# A nanobody against an HU family DNA-binding protein

The target, an HU family DNA-binding protein from Aestuariivivens, or possibly one domain of it: MAIPFRAIYKTVKLVTGYKKRWYASGFSRGRCDIHRLTQSIGQMSTMSPADVHGVIYALIDATITELKAGKIVEIGDFGTLKIKIRSKGVESQAEVNRKIIKTSEILFTPGRPMRQMLAELDYEKH

The starting binder, a nanobody of 119 residues: QVQLVESGGGLVQAGGTLKLSCAASGSIADADLLAWYRQAPGKQRELVASINSDGSKKYADSVKGRFTISKDNAENTLYLRMNSLKPEDTAVYYCKAAIWEEGEMWNYWGQGTQVTVSS

The two are predicted to dock like this:
Amino acid sequence: MAIPFRAIYKTVKLVTGYKKRWYASGFSRGRCDIHRLTQSIGQMSTMSPADVHGVIYALIDATITELKAGKIVEIGDFGTLKIKIRSKGVESQAEVNRKIIKTSEILFTPGRPMRQMLAELDYEKH
Amino acid sequence: QVQLVESGGGLVQAGGTLKLSCAASGSIADADLLAWYRQAPGKQRELVASINSDGSKKYADSVKGRFTISKDNAENTLYLRMNSLKPEDTAVYYCKAAIWEEGEMWNYWGQGTQVTVSS
């Protein structure tokens, strides 16, 4: 299995000025949706596709609930999810309040099996 | 930024032994993957041996029992001990380190060292 990429040519700013350089750009082979995942998981176990589907959505709902509570959600060796916020800077501690919070994002940190998969990736030029 | 430099290659008779070294310019103790690859003329680069983050080792079927991968974290050096060498082991051998840094997996490669096994 290999991550597909293609050569792309674009203008970039370097220390020596603007130059056109060739880069590798990854692209997707397709999409694996919830139905395909459900079928794959069903083949790995004795669970029906309907039960698998229900468990997946329950996991999503439970994860959202815990994230809203400010908790780190740890899904075994898959990895962790947490809310990350960014704020503007202020000069005093008394000025720190919710009005200075600019953004929020979900940060995923992959677990060991996911990191190992990344370390072992192979690539294929198309 | 980690630089890798292989050494220890050369010409050896079939049945002989070589020990390859890969010196790293930075720490390899927490690398997610340390590996040796090889590329024979006209062939694709292939995995020879690897050490993953939990210390477990993997070997290509063609080298099992003959090659041993090891590392020395104090010296930041990866090794490949190659016993019972065969002409089919002739290739350029490359060192690889995959290191998780600041939310990304970084791939570092050495320049390669030539191994030639004469019959």

Residues are numbered sequentially along each chain, not by an antibody convention. Nothing was measured: all structures and binding effects were computational predictions.

The site centred on a helical stretch of the target bearing Arg115, Gln116, Leu118, Ala119 and Glu120. From the binder's first recognition loop, CDR1, Asp32 lay against Arg115 and formed a salt bridge with it, while Leu33 covered Ala119 and Glu120. In CDR2, Asn52 rested on Gln116. From CDR3, Lys96 hydrogen-bonded to the backbone of Ala119, Ala98 touched the same residue, Trp100 leaned on target Pro110 and Arg115, and Met105 spanned Arg115, Leu118 and Ala119.

Each round mutated the incumbent, the best design up to that point.

## The loops around the target helix

Round 1 combined Asp32→Ile, Asp54→Gly and Trp100→Tyr, and this variant was predicted to lose a great deal of affinity. It could not be placed reliably on the target. Isoleucine could not reproduce the salt bridge to target Arg115, and tyrosine offered Pro110 a smaller ring, whereas binder Asp54 in CDR2 had made no lasting contact. The individual effects could not be separated.

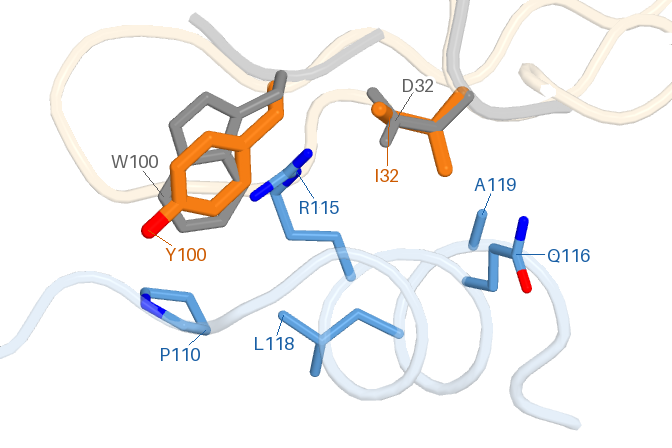
Asp32→Ile and Trp100→Tyr, with old side chains in gray, new ones in orange, and target residues including Pro110, Arg115 and Ala119 in blue. Dashes in these pictures mark polar contacts in a single prediction; some don't hold up in repeat predictions, and the text doesn't count them.

For Leu33→Gly in round 2, predicted binding was down. The leucine had covered target Ala119 and Glu120, and without it no dependable binding geometry emerged. Glycine removes the side chain and loosens the backbone, either of which may have unsettled CDR1.

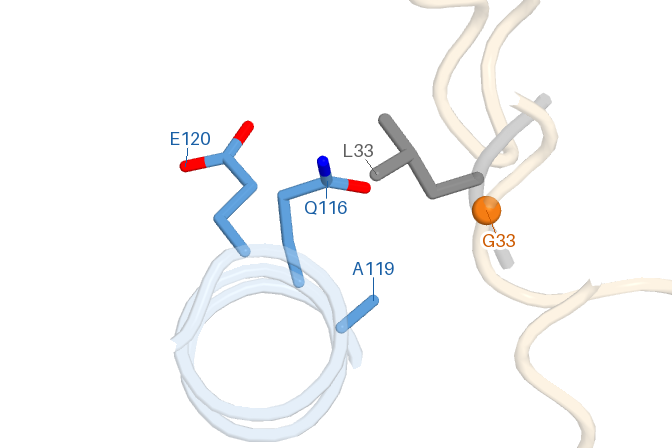
Leu33→Gly beside target Gln116, Ala119 and Glu120.

In round 3, the binder with Asp32→Lys was computed to fall far short of the incumbent. Its position on the target became uncertain. Aspartate had complemented the positive charge of target Arg115, so lysine probably turned an attraction into a repulsion.

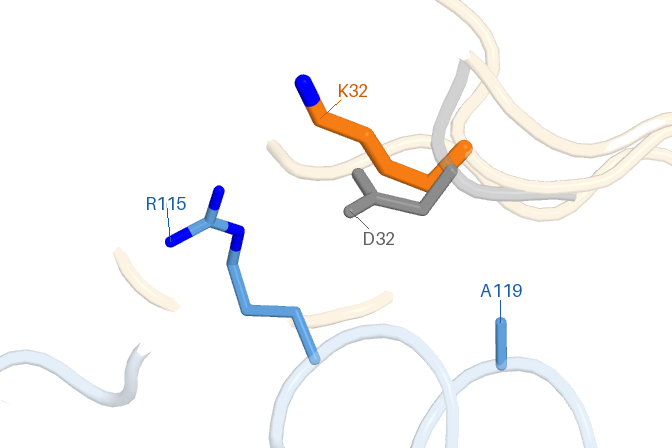
Asp32→Lys beside target Arg115 and Ala119.

Round 4 introduced Ala98→Tyr, Trp100→Tyr and Met105→Phe, leaving a much weaker predicted binder. The original CDR3 residues had together fitted against target Pro110, Arg115, Leu118 and Ala119, and their replacements gave no credible complex. Rigid rings may have crowded spaces suited to a small alanine and a flexible methionine, although no mutation was isolated.

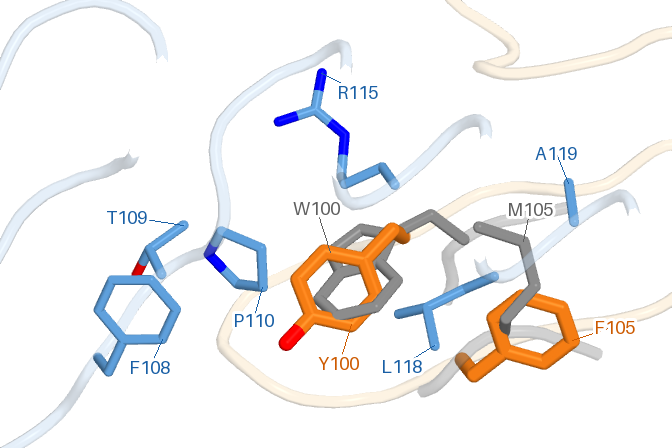
Met105→Phe and Trp100→Tyr near target Pro110, Arg115, Leu118 and Ala119.

Round 5 tested Ser53→Ala, and the predicted outcome was essentially unchanged affinity. This CDR2 serine had only grazed target Arg112 and Gln116, and alanine made no persistent contact, so the hydroxyl apparently contributed little in this setting. The starting design remained the incumbent.

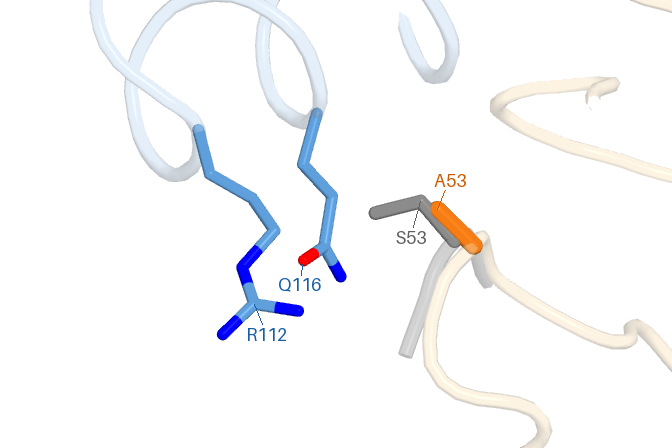
Ser53→Ala near target Arg112 and Gln116.

## The end of CDR3 and the CDR1 face

Computationally, the round 6 binder carrying Glu104→Gln and Asn107→Tyr bound more favorably than the incumbent, and both mutations were kept. Binder Asn107 had merely brushed target Ala119 and Tyr123. The longer tyrosine lay against Tyr123 and hydrogen-bonded both to it and to the backbone of target Leu118, although binder Asp32 lost its packing against Arg115. Binder position 104 had no regular partner before or after. The tyrosine was thus a plausible source of the gain, but it was not tested alone.

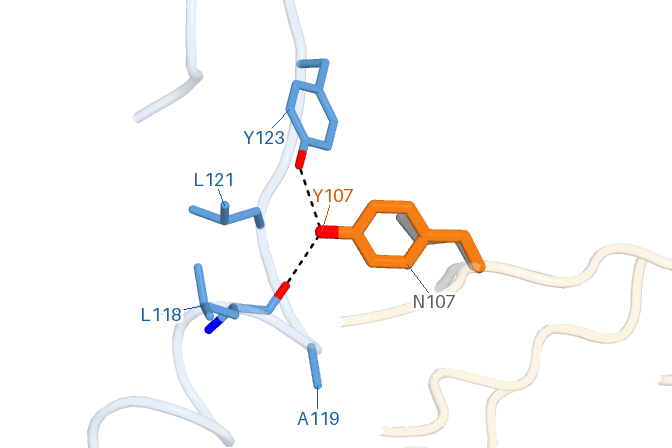
Binder Asn107→Tyr among target Leu118, Ala119, Leu121 and Tyr123.

The Asp32→Tyr variant of round 7 gained predicted affinity and became the incumbent. Tyrosine exchanged the salt bridge to target Arg115 for a hydrogen bond, packed against Arg115 and Gln116, and preserved a backbone hydrogen bond to Gln116. Nearby, binder Ser53 began hydrogen-bonding to Gln116.

Other contacts were given up: binder Leu33 left target Glu120, binder Lys58 lost its salt bridge to that glutamate, and binder Lys96 released the backbone of Ala119. A ring laid along the arginine and glutamine side chains, with its accompanying hydrogen bonds, seemed to outweigh these losses.

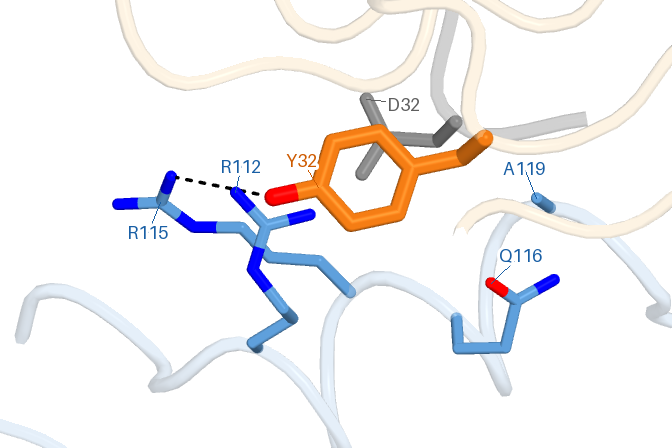
Asp32→Tyr among target Arg112, Arg115, Gln116 and Ala119.

For Tyr32→Leu, Leu33→Lys and Ala98→Asn in round 8, computed binding was sharply down. No trustworthy arrangement of the complex was found. Leucine lacked the hydroxyl for bonding to target Arg115, while nonpolar side chains on target Ala119 became charged or polar. Burying such groups beside a methyl group was probably costly, since it cannot replace the water they shed.

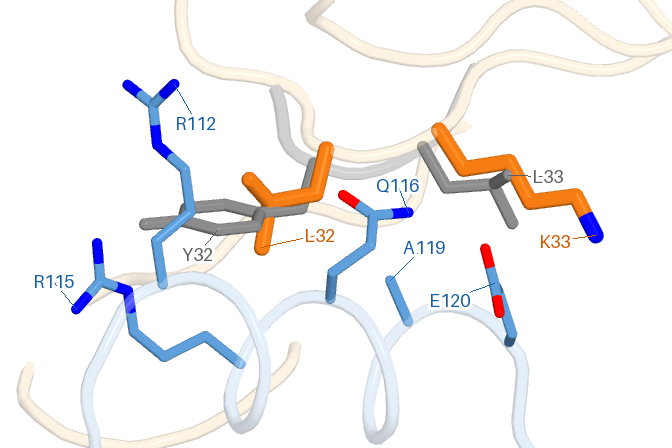
Tyr32→Leu and Leu33→Lys near target Arg115, Gln116, Ala119 and Glu120.

## CDR2, the middle of CDR3 and neighbouring positions

In round 9, the binder with Ser56→Arg, Lys57→Ile and Gly103→Asn was predicted to outbind the incumbent, and all three mutations were carried forward. Binder Gly103 had made no sustained contact, but asparagine hydrogen-bonded to the backbone of Phe108 in a target strand. An amide suits exposed backbone because it can both donate and accept hydrogen bonds. Binder positions 56 and 57 in CDR2 had no stable contact in either form, though an indirect contribution could not be excluded.

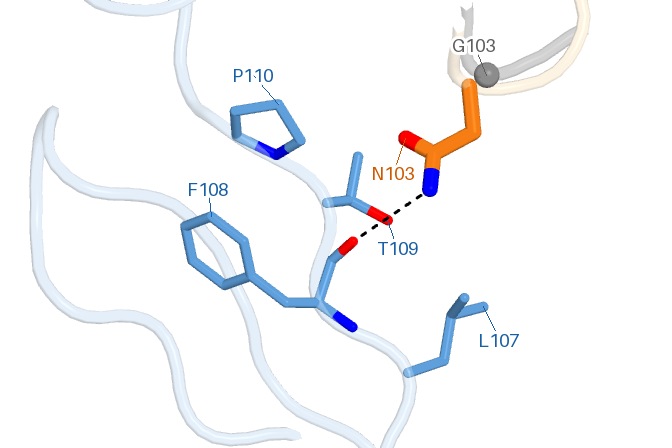
Gly103→Asn beside target Leu107, Phe108, Thr109 and Pro110.

Round 10 restored starting residues through Tyr32→Asp, Asn103→Gly and Tyr107→Asn, leaving a far weaker binder by prediction. The nanobody shifted on the target. Its Asp32 recovered the salt bridge to Arg115 but none of the tyrosine's packing, its Gly103 lost target Phe108, and its Asn107 only skimmed target Tyr123. Binder Ser53 also stopped bonding to Gln116. The charge pair evidently could not compensate for losses across the site.

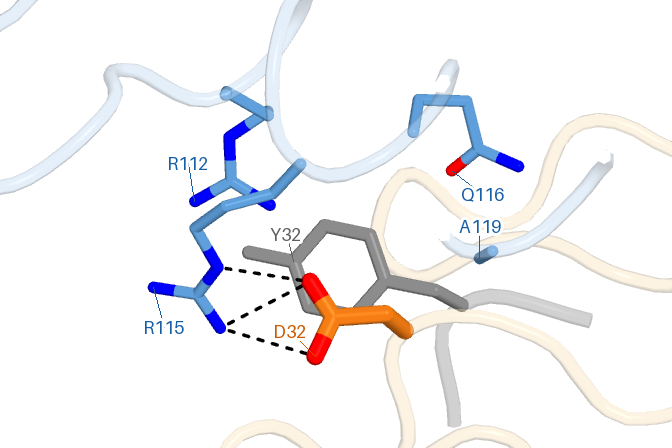
Tyr32→Asp near target Arg112, Arg115, Gln116 and Ala119.

Round 11 took Tyr32→Asp alone, and the predicted outcome was a loss of affinity. Salt bridges returned between binder Asp32 and target Arg115 and between binder Lys58 and target Glu120, which binder Leu33 again touched. The tyrosine's contacts disappeared, however, as did the bond from binder Ser53 to Arg112 and its backbone hydrogen bond with Gln116. The loss was smaller than in round 10, suggesting that binder Asn103, Tyr107 or both also mattered.

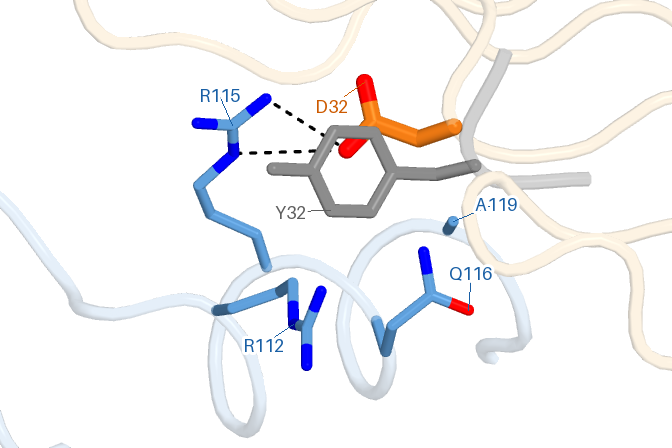
Tyr32→Asp with target Arg112, Arg115, Gln116 and Ala119.

Computationally, the round 12 binder carrying Trp100→Tyr, Met105→Leu and Tyr107→Arg bound much less favorably than the incumbent. It had no well-defined placement, so only the old contacts offered clues. These had run from target Pro110 across the helix to Tyr123. A smaller ring, a branched chain and a new charge could each have spoiled that fit.

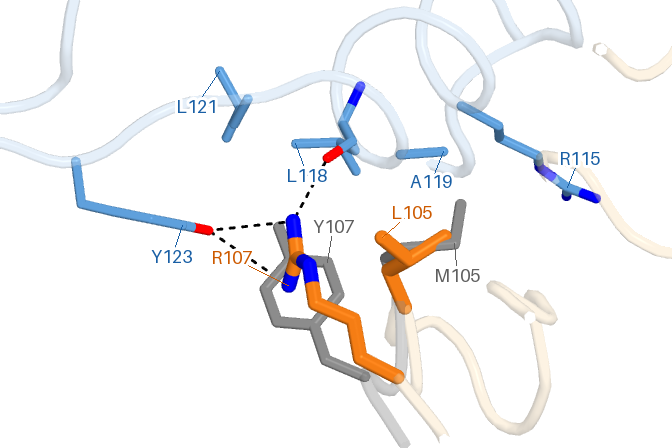
Tyr107→Arg and Met105→Leu near target Arg115, Leu118, Ala119 and Tyr123.

## CDR1 over target Arg115 and Ala119

The Tyr32→Leu variant of round 13 lost predicted affinity. Leucine still lay against target Arg115 and Gln116 and retained the backbone hydrogen bond to Gln116, but the hydrogen bond to Arg115 was gone. Nonpolar bulk therefore appeared to supply only part of what tyrosine's flat ring and hydroxyl provided.

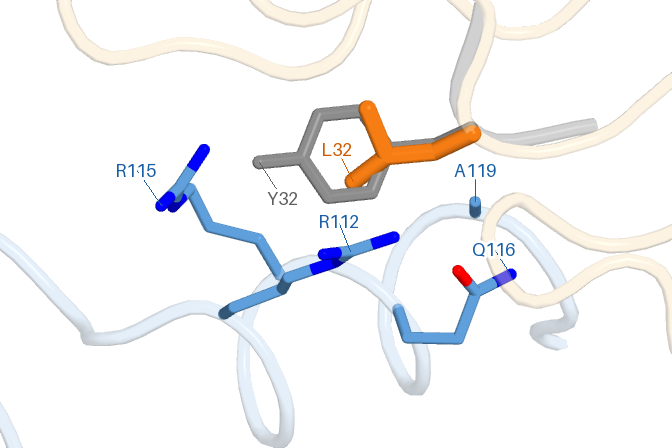
Tyr32→Leu among target Arg112, Arg115, Gln116 and Ala119.

For Tyr32→Gln, Leu33→Ile and Asn52→Leu in round 14, modelled binding was steeply down. Glutamine made only glancing contact with target Arg115, Gln116 and Ala119, and binder Ser53 lost its bonds to Gln116. The new isoleucine covered Ala119 and Glu120, and the new leucine still met Gln116. Binder Lys58 and Lys96 regained their links to Glu120 and Ala119, respectively. Loss of the ring was a plausible cause, but the other mutations may have shared in it.

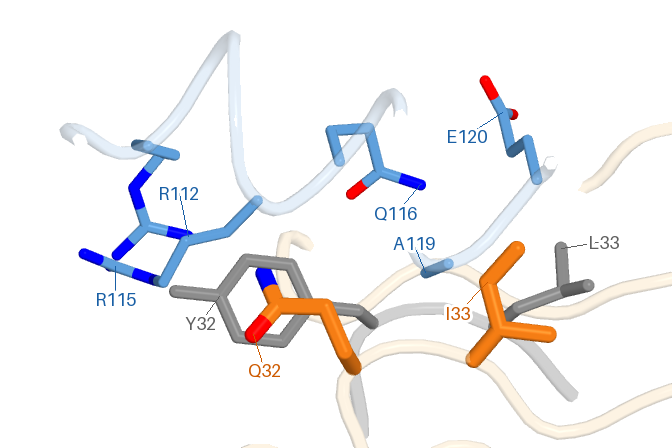
Tyr32→Gln and Leu33→Ile near target Arg115, Gln116, Ala119 and Glu120.

In round 15, the binder with Leu33→Lys was predicted to underperform the incumbent by a wide margin. Lysine still touched target Ala119 but formed no salt bridge with neighbouring Glu120. Packing was also lost between binder Asn52 and target Gln116, and between binder Tyr107 and target Tyr123. An unpaired charge at this nonpolar spot probably disturbed the wider fit, and may have done so in round 8 too.

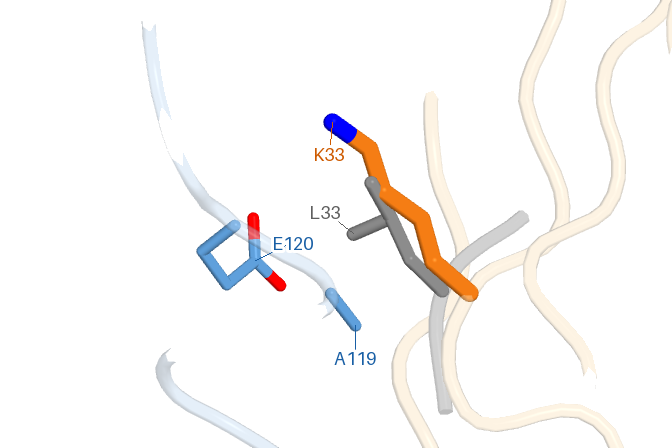
Leu33→Lys beside target Ala119 and Glu120.

## The interface as a whole

The best design overall was the incumbent established in round 9: QVQLVESGGGLVQAGGTLKLSCAASGSIADAYLLAWYRQAPGKQRELVASINSDGRIKYADSVKGRFTISKDNAENTLYLRMNSLKPEDTAVYYCKAAIWEENQMWYYWGQGTQVTVSS

It carried Asp32→Tyr, Ser56→Arg, Lys57→Ile, Gly103→Asn, Glu104→Gln and Asn107→Tyr. Its predicted binding was far better than that of the starting design, and its interface was modelled with moderate confidence.

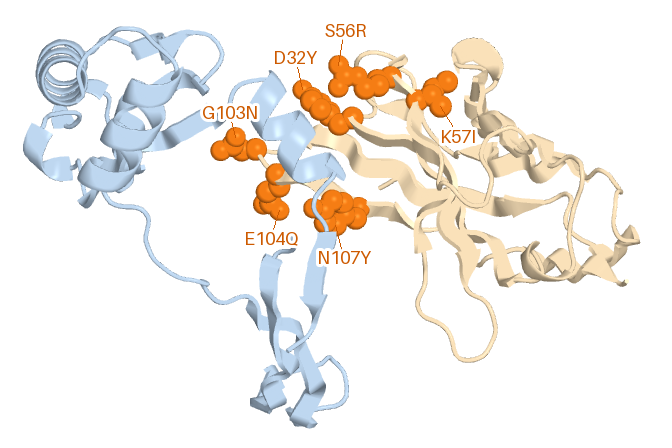
The whole final complex, with the target in pale blue, the binder in pale orange and side chains that differ from the start as orange spheres.

The predictions favored a binder that covered the target helix with aromatic and nonpolar side chains and added hydrogen bonds around them. The clearest preferences were in CDR1. Tyrosine at position 32, against target Arg115 and Gln116, surpassed both aspartate and leucine. Leucine at position 33, over target Ala119, surpassed glycine and lysine.

In CDR3, the evidence came only from combined mutations. The favored set was a small Ala98, a broad Trp100 and a flexible Met105, with Asn103 reaching the backbone of target Phe108 and Tyr107 meeting target Leu118 and Tyr123. In CDR2, Asn52 rested on target Gln116 and Ser53 bonded to Arg112 and Gln116, although the serine had been replaceable before those bonds formed.

The predictions argued against lysine at binder position 32 or 33, against stripping the side chain from position 33, and against replacing several CDR3 packing residues at once. They also disfavored giving up Tyr32 to recover salt bridges with target Arg115 and Glu120.